Client: The target is a cysteine-rich CPCC domain-containing protein from Moraxellaceae.

Target sequence: MHNNMLHTCRICGYFDETIFPWGDDGKTPTFEICPCCNVEFGYEDIQISSIVKYREKWMNSEKFNSSEKYLKQLDNISSQYFM

Starting nanobody: EVQLVESGGGLVQPGGSLRLSCAASGFRFRLFYMSWVRQAPGKGLEWIGRIKLAGSTDYNPSLKSLVTISRDNSKNTLYLQMNSLRAEDTATYYCARIRRVNTTSPEELLLYLDYWGQGTTVTVSS

Consultant: All structures and binding outcomes here are computed predictions of the interface, and none has been checked by experiment.

Client: Numbering each chain sequentially, the first design makes L31Y/A54S/R100N in the nanobody, one edit in each CDR. How does it fare?

Consultant: It is far less likely to bind, by the model. In the starting design, binder L31 rests against target M59, and binder A54 against target K72. Binder R100 hydrogen bonds to the backbone of target L74 and I77 and lies against F82. The edited nanobody has no reliable placement, and the loss can't be assigned to any one edit. The starting design remains the parent sequence, the one on which further edits are made.

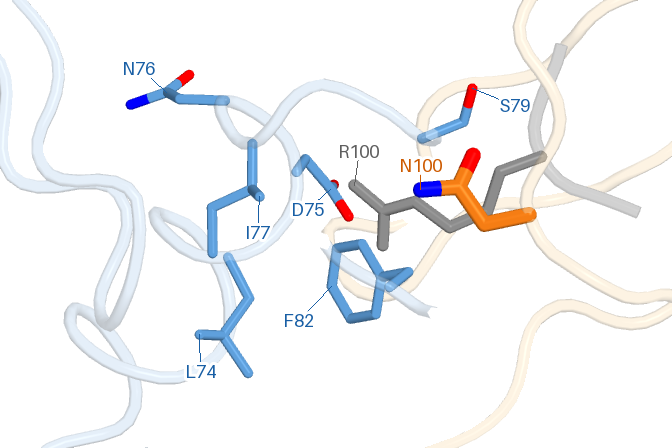
Binder edit R100N is shown with the old side chain in gray, the new one in orange, and target residues including L74, I77 and F82 in blue. The close-ups each come from a single predicted structure, whose polar contacts are dashed; only those that persist from model to model count as bonds in the text.

Client: What about R100F alone, in CDR3?

Consultant: By the model, binding is much less likely. Arginine donates hydrogen bonds to the target backbone where a helix gives way to a loop. Phenylalanine could in principle pack against target F82, but its ring can't supply those bonds, which may be why no clear binding pose emerges.

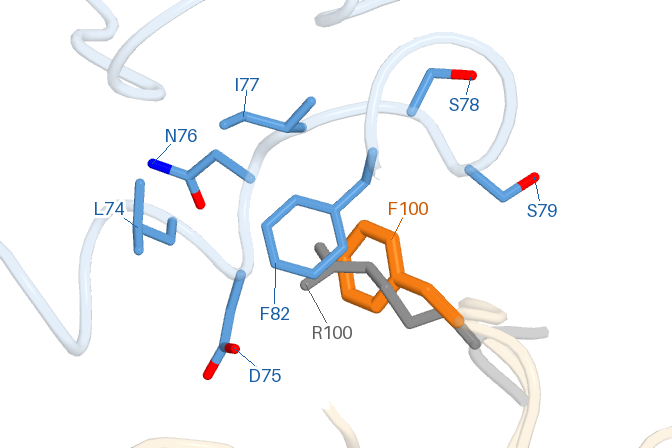
Binder edit R100F is shown with target L74, I77, F82 and their neighbors.

Client: And R28W/Y33Q in CDR1, combined with R100Y?

Consultant: This design is also far less likely to bind, by the model. In the parent sequence, binder R28 forms a salt bridge with target E56, and binder Y33 hydrogen bonds to target D75. Tryptophan removes the charge, glutamine shortens the reach, and tyrosine lacks arginine's several donors. Any of these could contribute, and the new pose is too uncertain to say more.

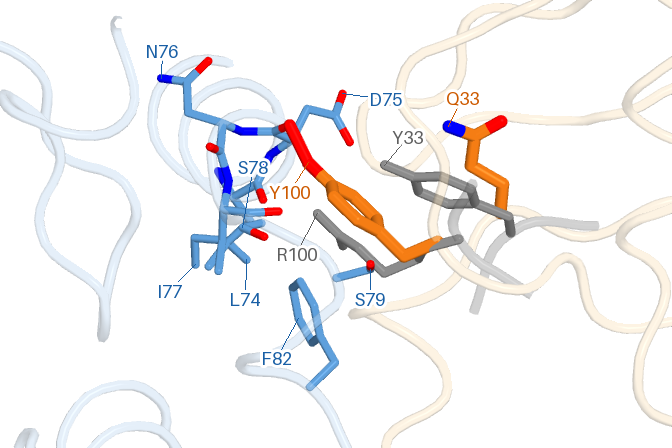
Binder edits Y33Q/R100Y appear with target residues including L74, D75, I77 and F82.

Client: What does D114G do in CDR3?

Consultant: It makes the nanobody less likely to bind, by the model. Neither the aspartate nor the glycine keeps a steady contact with the target, so the contacts don't explain it. Glycine might loosen the base of the loop, but that is conjecture.

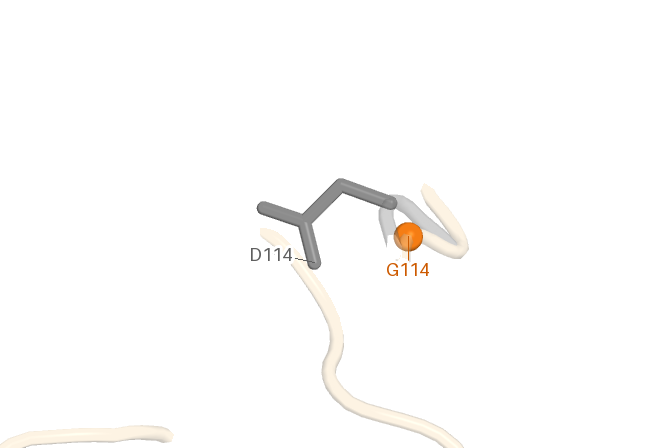
Binder edit D114G is shown with no target residue near enough to draw.

Client: How about R30K/L53D/R100H, spread over the three CDRs?

Consultant: The model rates it far less likely to bind and can't place it with confidence. In the parent sequence, binder R30 only grazes target M59, F64, N65 and L71, while binder L53 nestles against target L71 and L74. Aspartate would bring a charge to those two leucines, and histidine is probably too short to replace the backbone bonds of binder R100. The effects can't be separated here.

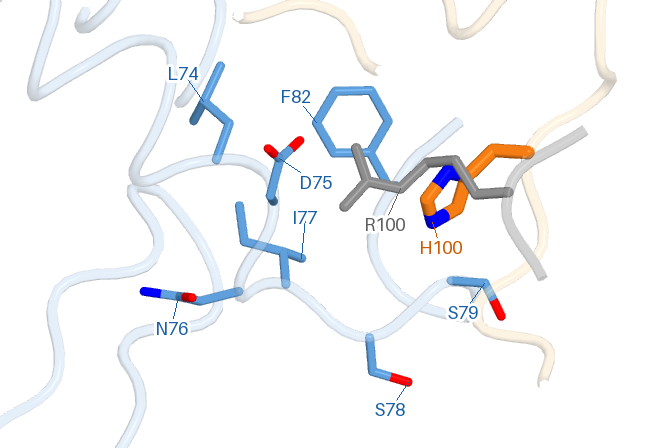
Binder edit R100H is laid onto the parent sequence's pose, beside target L74, I77 and F82.

Client: What happens with R28Y/Y33A/A54V?

Consultant: Binding becomes far less likely, by the model. The edits remove the side chains that bond to target E56 and D75, and put a branched valine where alanine meets target K72. Lost polar contacts and crowding are both plausible, with no trustworthy pose to decide between them.

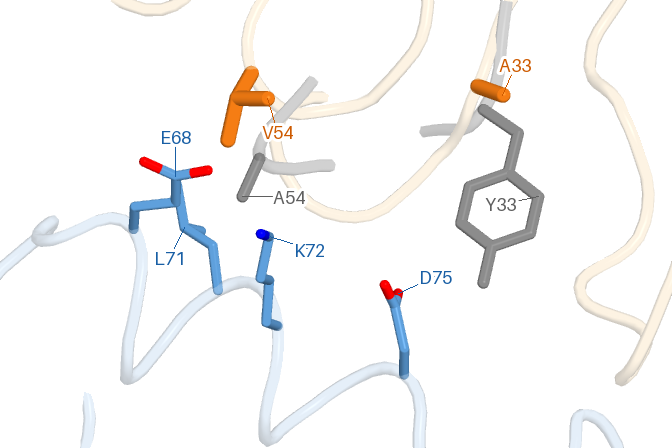
Binder edits Y33A/A54V are drawn with target E68, L71, K72 and D75.

Client: And Y33V by itself?

Consultant: That one edit leaves the design much less likely to bind, by the model, and without a settled pose. Valine is short and nonpolar, so it can't replace tyrosine's hydrogen bond to target D75. Losing that bond, the ring's bulk or both could be responsible.

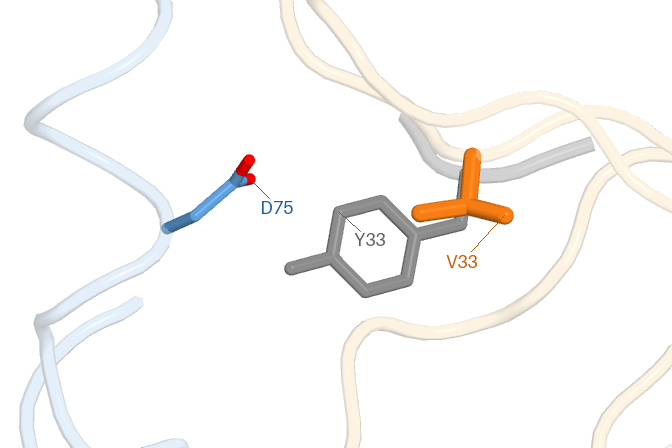
Binder edit Y33V is shown beside target D75.

Client: What about Y33R/L53F/R100G?

Consultant: By the model, it is far less likely to bind. Arginine could in principle pair with target D75, and phenylalanine keeps a hydrophobic group for target L71 and L74, but no dependable pose supports either idea. Glycine also strips away the side chain that bonds to the target backbone, so this says little about the other two edits. The parent sequence is still the starting design.

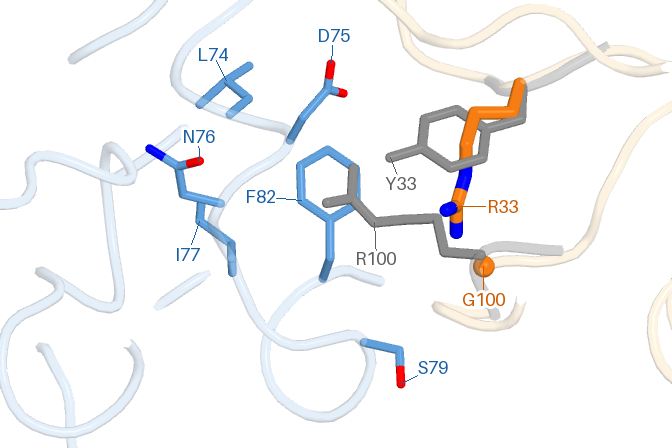
Binder edits Y33R/R100G are overlaid on the parent sequence's pose, with target L74, D75, I77 and F82.

Client: What comes of N102D, in CDR3?

Consultant: The design is more likely to bind, by the model. The asparagine has no lasting contact with the target, whereas the aspartate hydrogen bonds to S79 in a target loop. A carboxylate is a strong acceptor, which probably suits that serine. Elsewhere, binder R30 gains a hydrogen bond to target N65, and binder L53 now packs against target D75 and bonds to it through its own backbone. N102D joins the parent sequence.

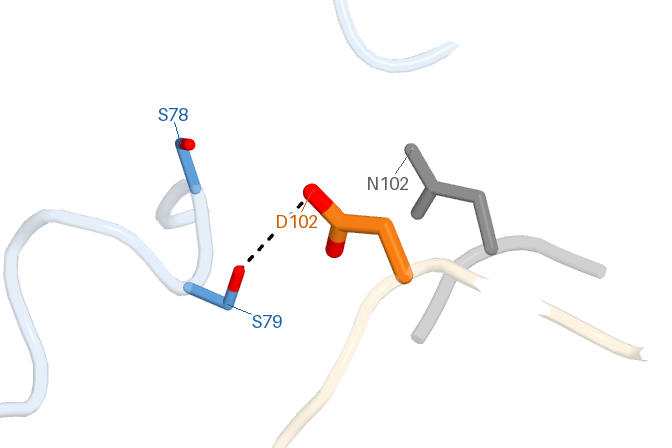
Binder edit N102D appears with target S78 and S79.

Client: On that background, what does L31A do in CDR1?

Consultant: The model finds it less likely to bind. Leucine packs against target M59 and F64, while alanine only brushes M59 and F82. Binder L53 and A54 also lose their backbone hydrogen bonds to target D75, and L53 its packing there. The leucine's bulk may help seat the neighboring CDR2, and the parent sequence keeps it.

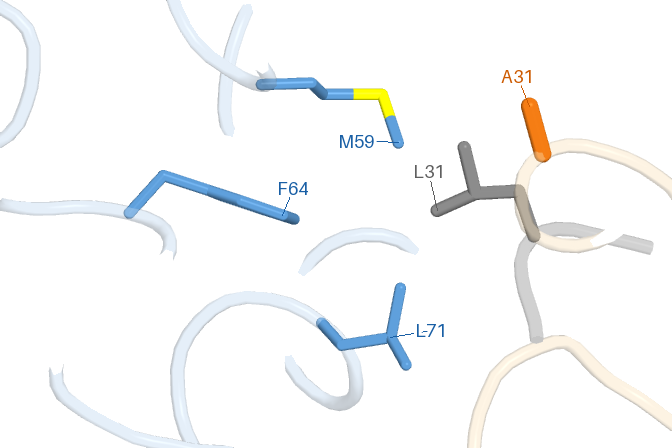
Binder edit L31A is shown with target M59, F64 and L71.

Client: And A54S alone, in CDR2?

Consultant: Binding is more likely, by the model. Serine keeps alanine's packing against target K72 and its backbone bond to target D75, and adds a side-chain hydrogen bond to D75. A hydroxyl seems to suit this spot by offering the carboxylate a donor with little extra bulk. This suggests that the first design's loss involved its other edits, although the background differs. A54S is carried forward with N102D.

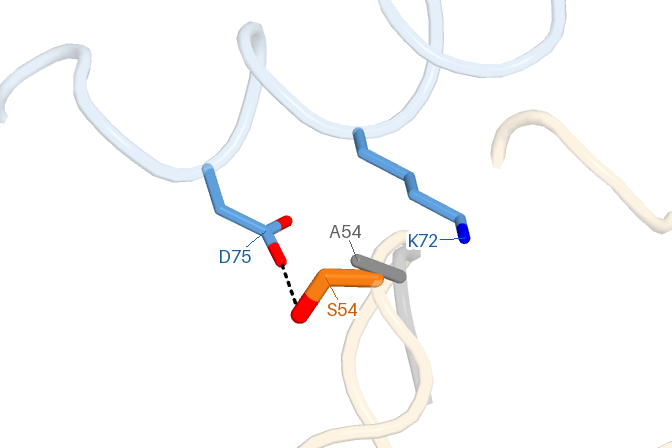
Binder edit A54S is drawn with target K72 and D75.

Client: How does Y33H fare?

Consultant: It is far less likely to bind than the parent sequence, by the model. Histidine has a ring and can donate a hydrogen bond, yet the design has no convincing placement. Its shorter reach toward target D75 may matter in this particular background. The edit isn't kept.

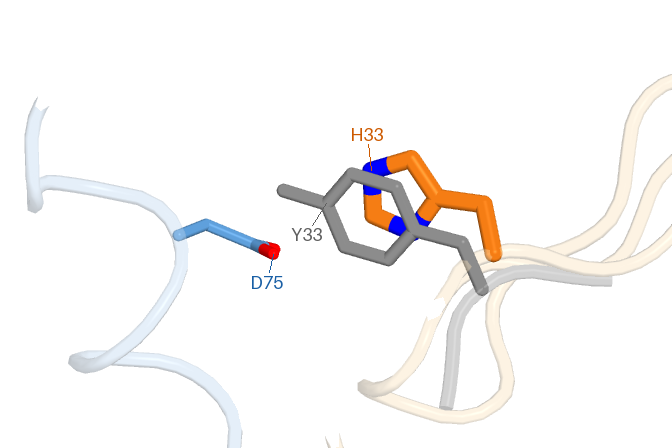
Binder edit Y33H appears next to target D75.

Client: What about F29I, also in CDR1?

Consultant: By the model, this makes binding much less likely. Binder F29 has no steady target contact and the variant can't be placed reliably, so the contacts offer no explanation. The ring may support the shape of CDR1 from within.

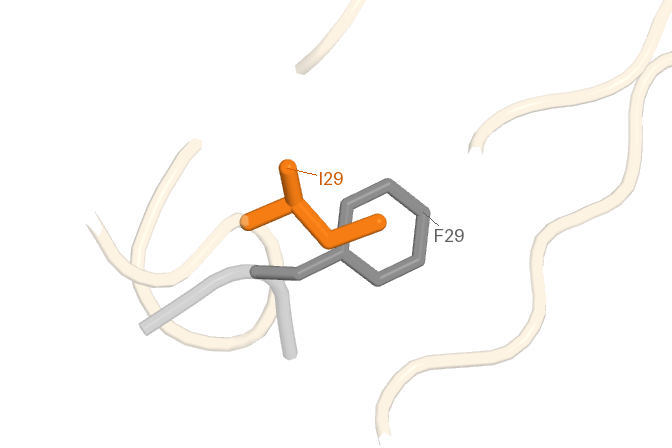
Binder edit F29I is shown without target residues, as none lies close enough.

Client: What happens with Y33H/I98E/S105D, where the latter two edits are in CDR3?

Consultant: This combination is more likely to bind, by the model. Binder H33 hydrogen bonds to target D75, as the tyrosine does. Binder R100 gains packing against target S79, while binder R28 loses a hydrogen bond to target N60. Positions 98 and 105 make no steady target contact before or after.

Since Y33H alone fares so poorly on the same parent sequence, one or both acidic edits appear to change how histidine is accommodated, perhaps through loop shape or charge. The contacts don't show how, or which edit produces the gain. All three enter the parent sequence.

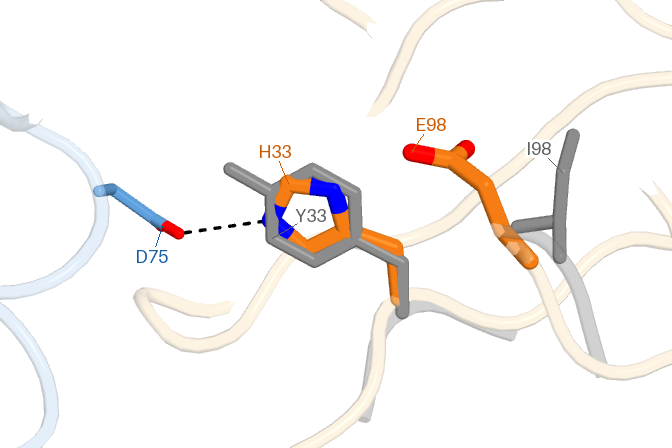
Binder edits Y33H/I98E are shown with target D75.

Client: And L31D/R100F/D102N?

Consultant: The model judges it far less likely to bind and gives it no firm pose. Aspartate puts a charge where leucine meets target M59. Phenylalanine gives up arginine's backbone bonds, which now reach target L74, D75 and I77. Asparagine reverses the earlier edit at binder D102, which now packs against target S79 and bonds to both its side chain and backbone. Each is a plausible cost.

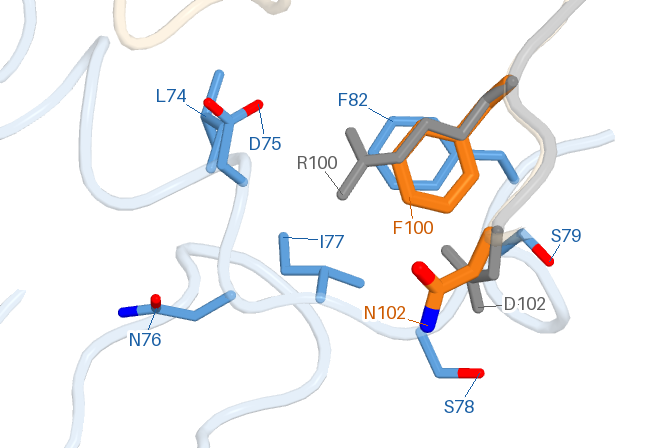
Binder edits R100F/D102N are laid onto the parent sequence's pose, near target L74, D75, I77, S79 and F82.

Client: What does R100K do?

Consultant: It leaves the nanobody much less likely to bind, by the model, with its placement uncertain. Lysine keeps the positive charge, so charge alone seems insufficient. Arginine's flat guanidinium group can bond to several backbone carbonyls while the side chain lies against target S79 and F82, an arrangement that lysine probably can't reproduce.

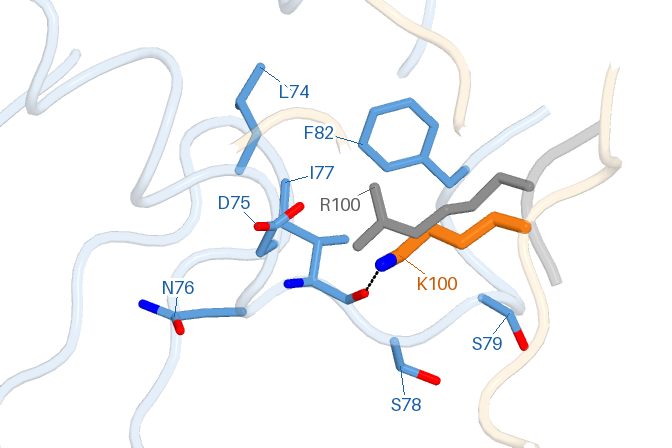
Binder edit R100K is drawn with target residues including L74, D75, I77, S79 and F82.

Client: How about D102W?

Consultant: Binding is far less likely, by the model. Tryptophan replaces a small hydrogen-bond acceptor with a large ring system that can't make the same bonds to target S79. It may also crowd that loop, though there is no reliable pose to confirm it.

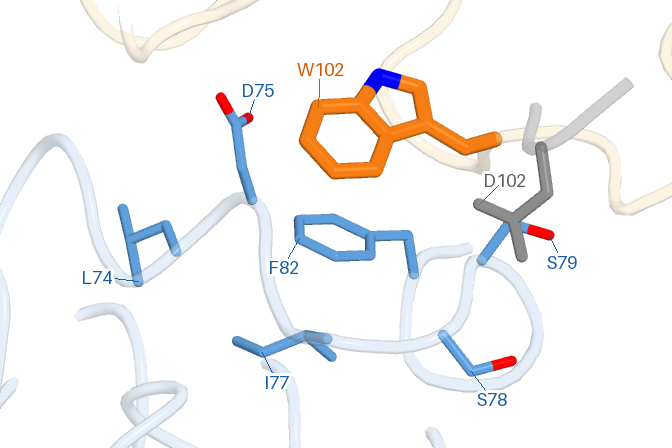
Binder edit D102W is overlaid on the parent sequence's pose, with target S78, S79, F82 and nearby residues.

Client: And S54H/R100N/D102T?

Consultant: By the model, it is much less likely to bind, and no clear pose emerges. Histidine is bulky for the place serine occupies beside target K72 and D75. Asparagine lacks arginine's reach to the target backbone, and threonine removes the carboxylate facing target S79. Their shares of the loss are unknown, and none is kept.

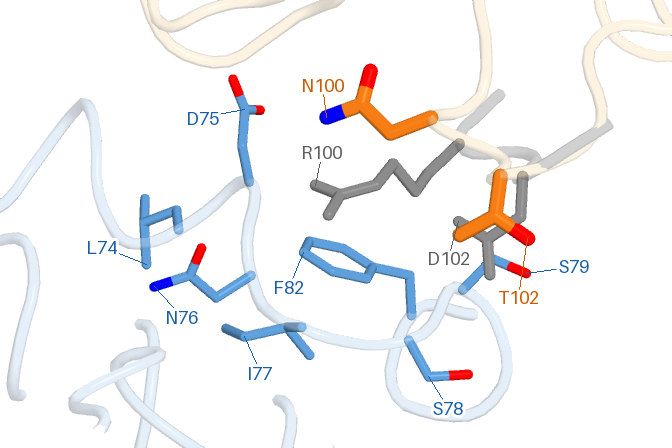
Binder edits R100N/D102T are laid onto the parent sequence's pose, beside target L74, D75, I77, S79 and F82.

Client: Which design is best overall?

Consultant: The one carrying Y33H/A54S/I98E/N102D/S105D. It is far more likely to bind than the starting design, by the model, and its interface is predicted with confidence.

Final sequence: EVQLVESGGGLVQPGGSLRLSCAASGFRFRLFHMSWVRQAPGKGLEWIGRIKLSGSTDYNPSLKSLVTISRDNSKNTLYLQMNSLRAEDTATYYCARERRVDTTDPEELLLYLDYWGQGTTVTVSS

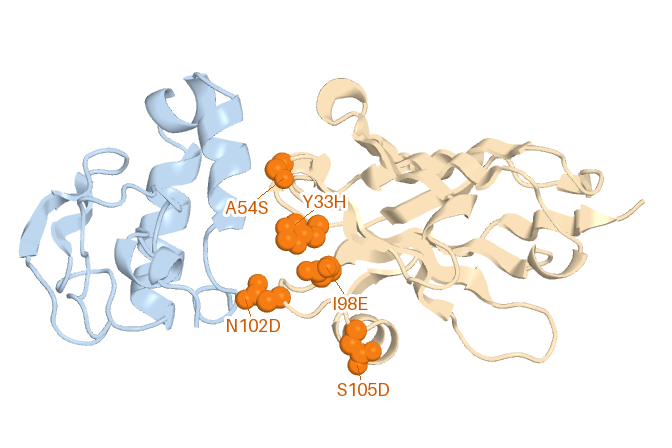
The whole final complex is shown with the target in pale blue, the binder in pale orange, and side chains that differ from the start as orange spheres.

Client: So what does this target want from a binder?

Consultant: The predictions favor hydrogen bonds centered on target D75 and the loop after it. In CDR3, that means arginine at 100 for the backbone of target L74, D75 and I77, and aspartate at 102 for target S79. Target D75 is also served by a small hydroxyl at binder 54 and a ring-borne donor at 33, either tyrosine or, alongside I98E/S105D, histidine.

Around these bonds, the favored design keeps leucine at 31 against target M59 and at 53 against target L71 and L74, with binder R28 pairing with target E56 and binder R30 bonding to target N65. Positions 28, 30 and 53 are never edited alone, so their needs are less certain.

The predictions argue against replacing binder R100, even with lysine, and against alanine at 31, valine at 33 or tryptophan at 102. They also favor keeping binder F29 and D114, which seem to matter without steadily touching the target.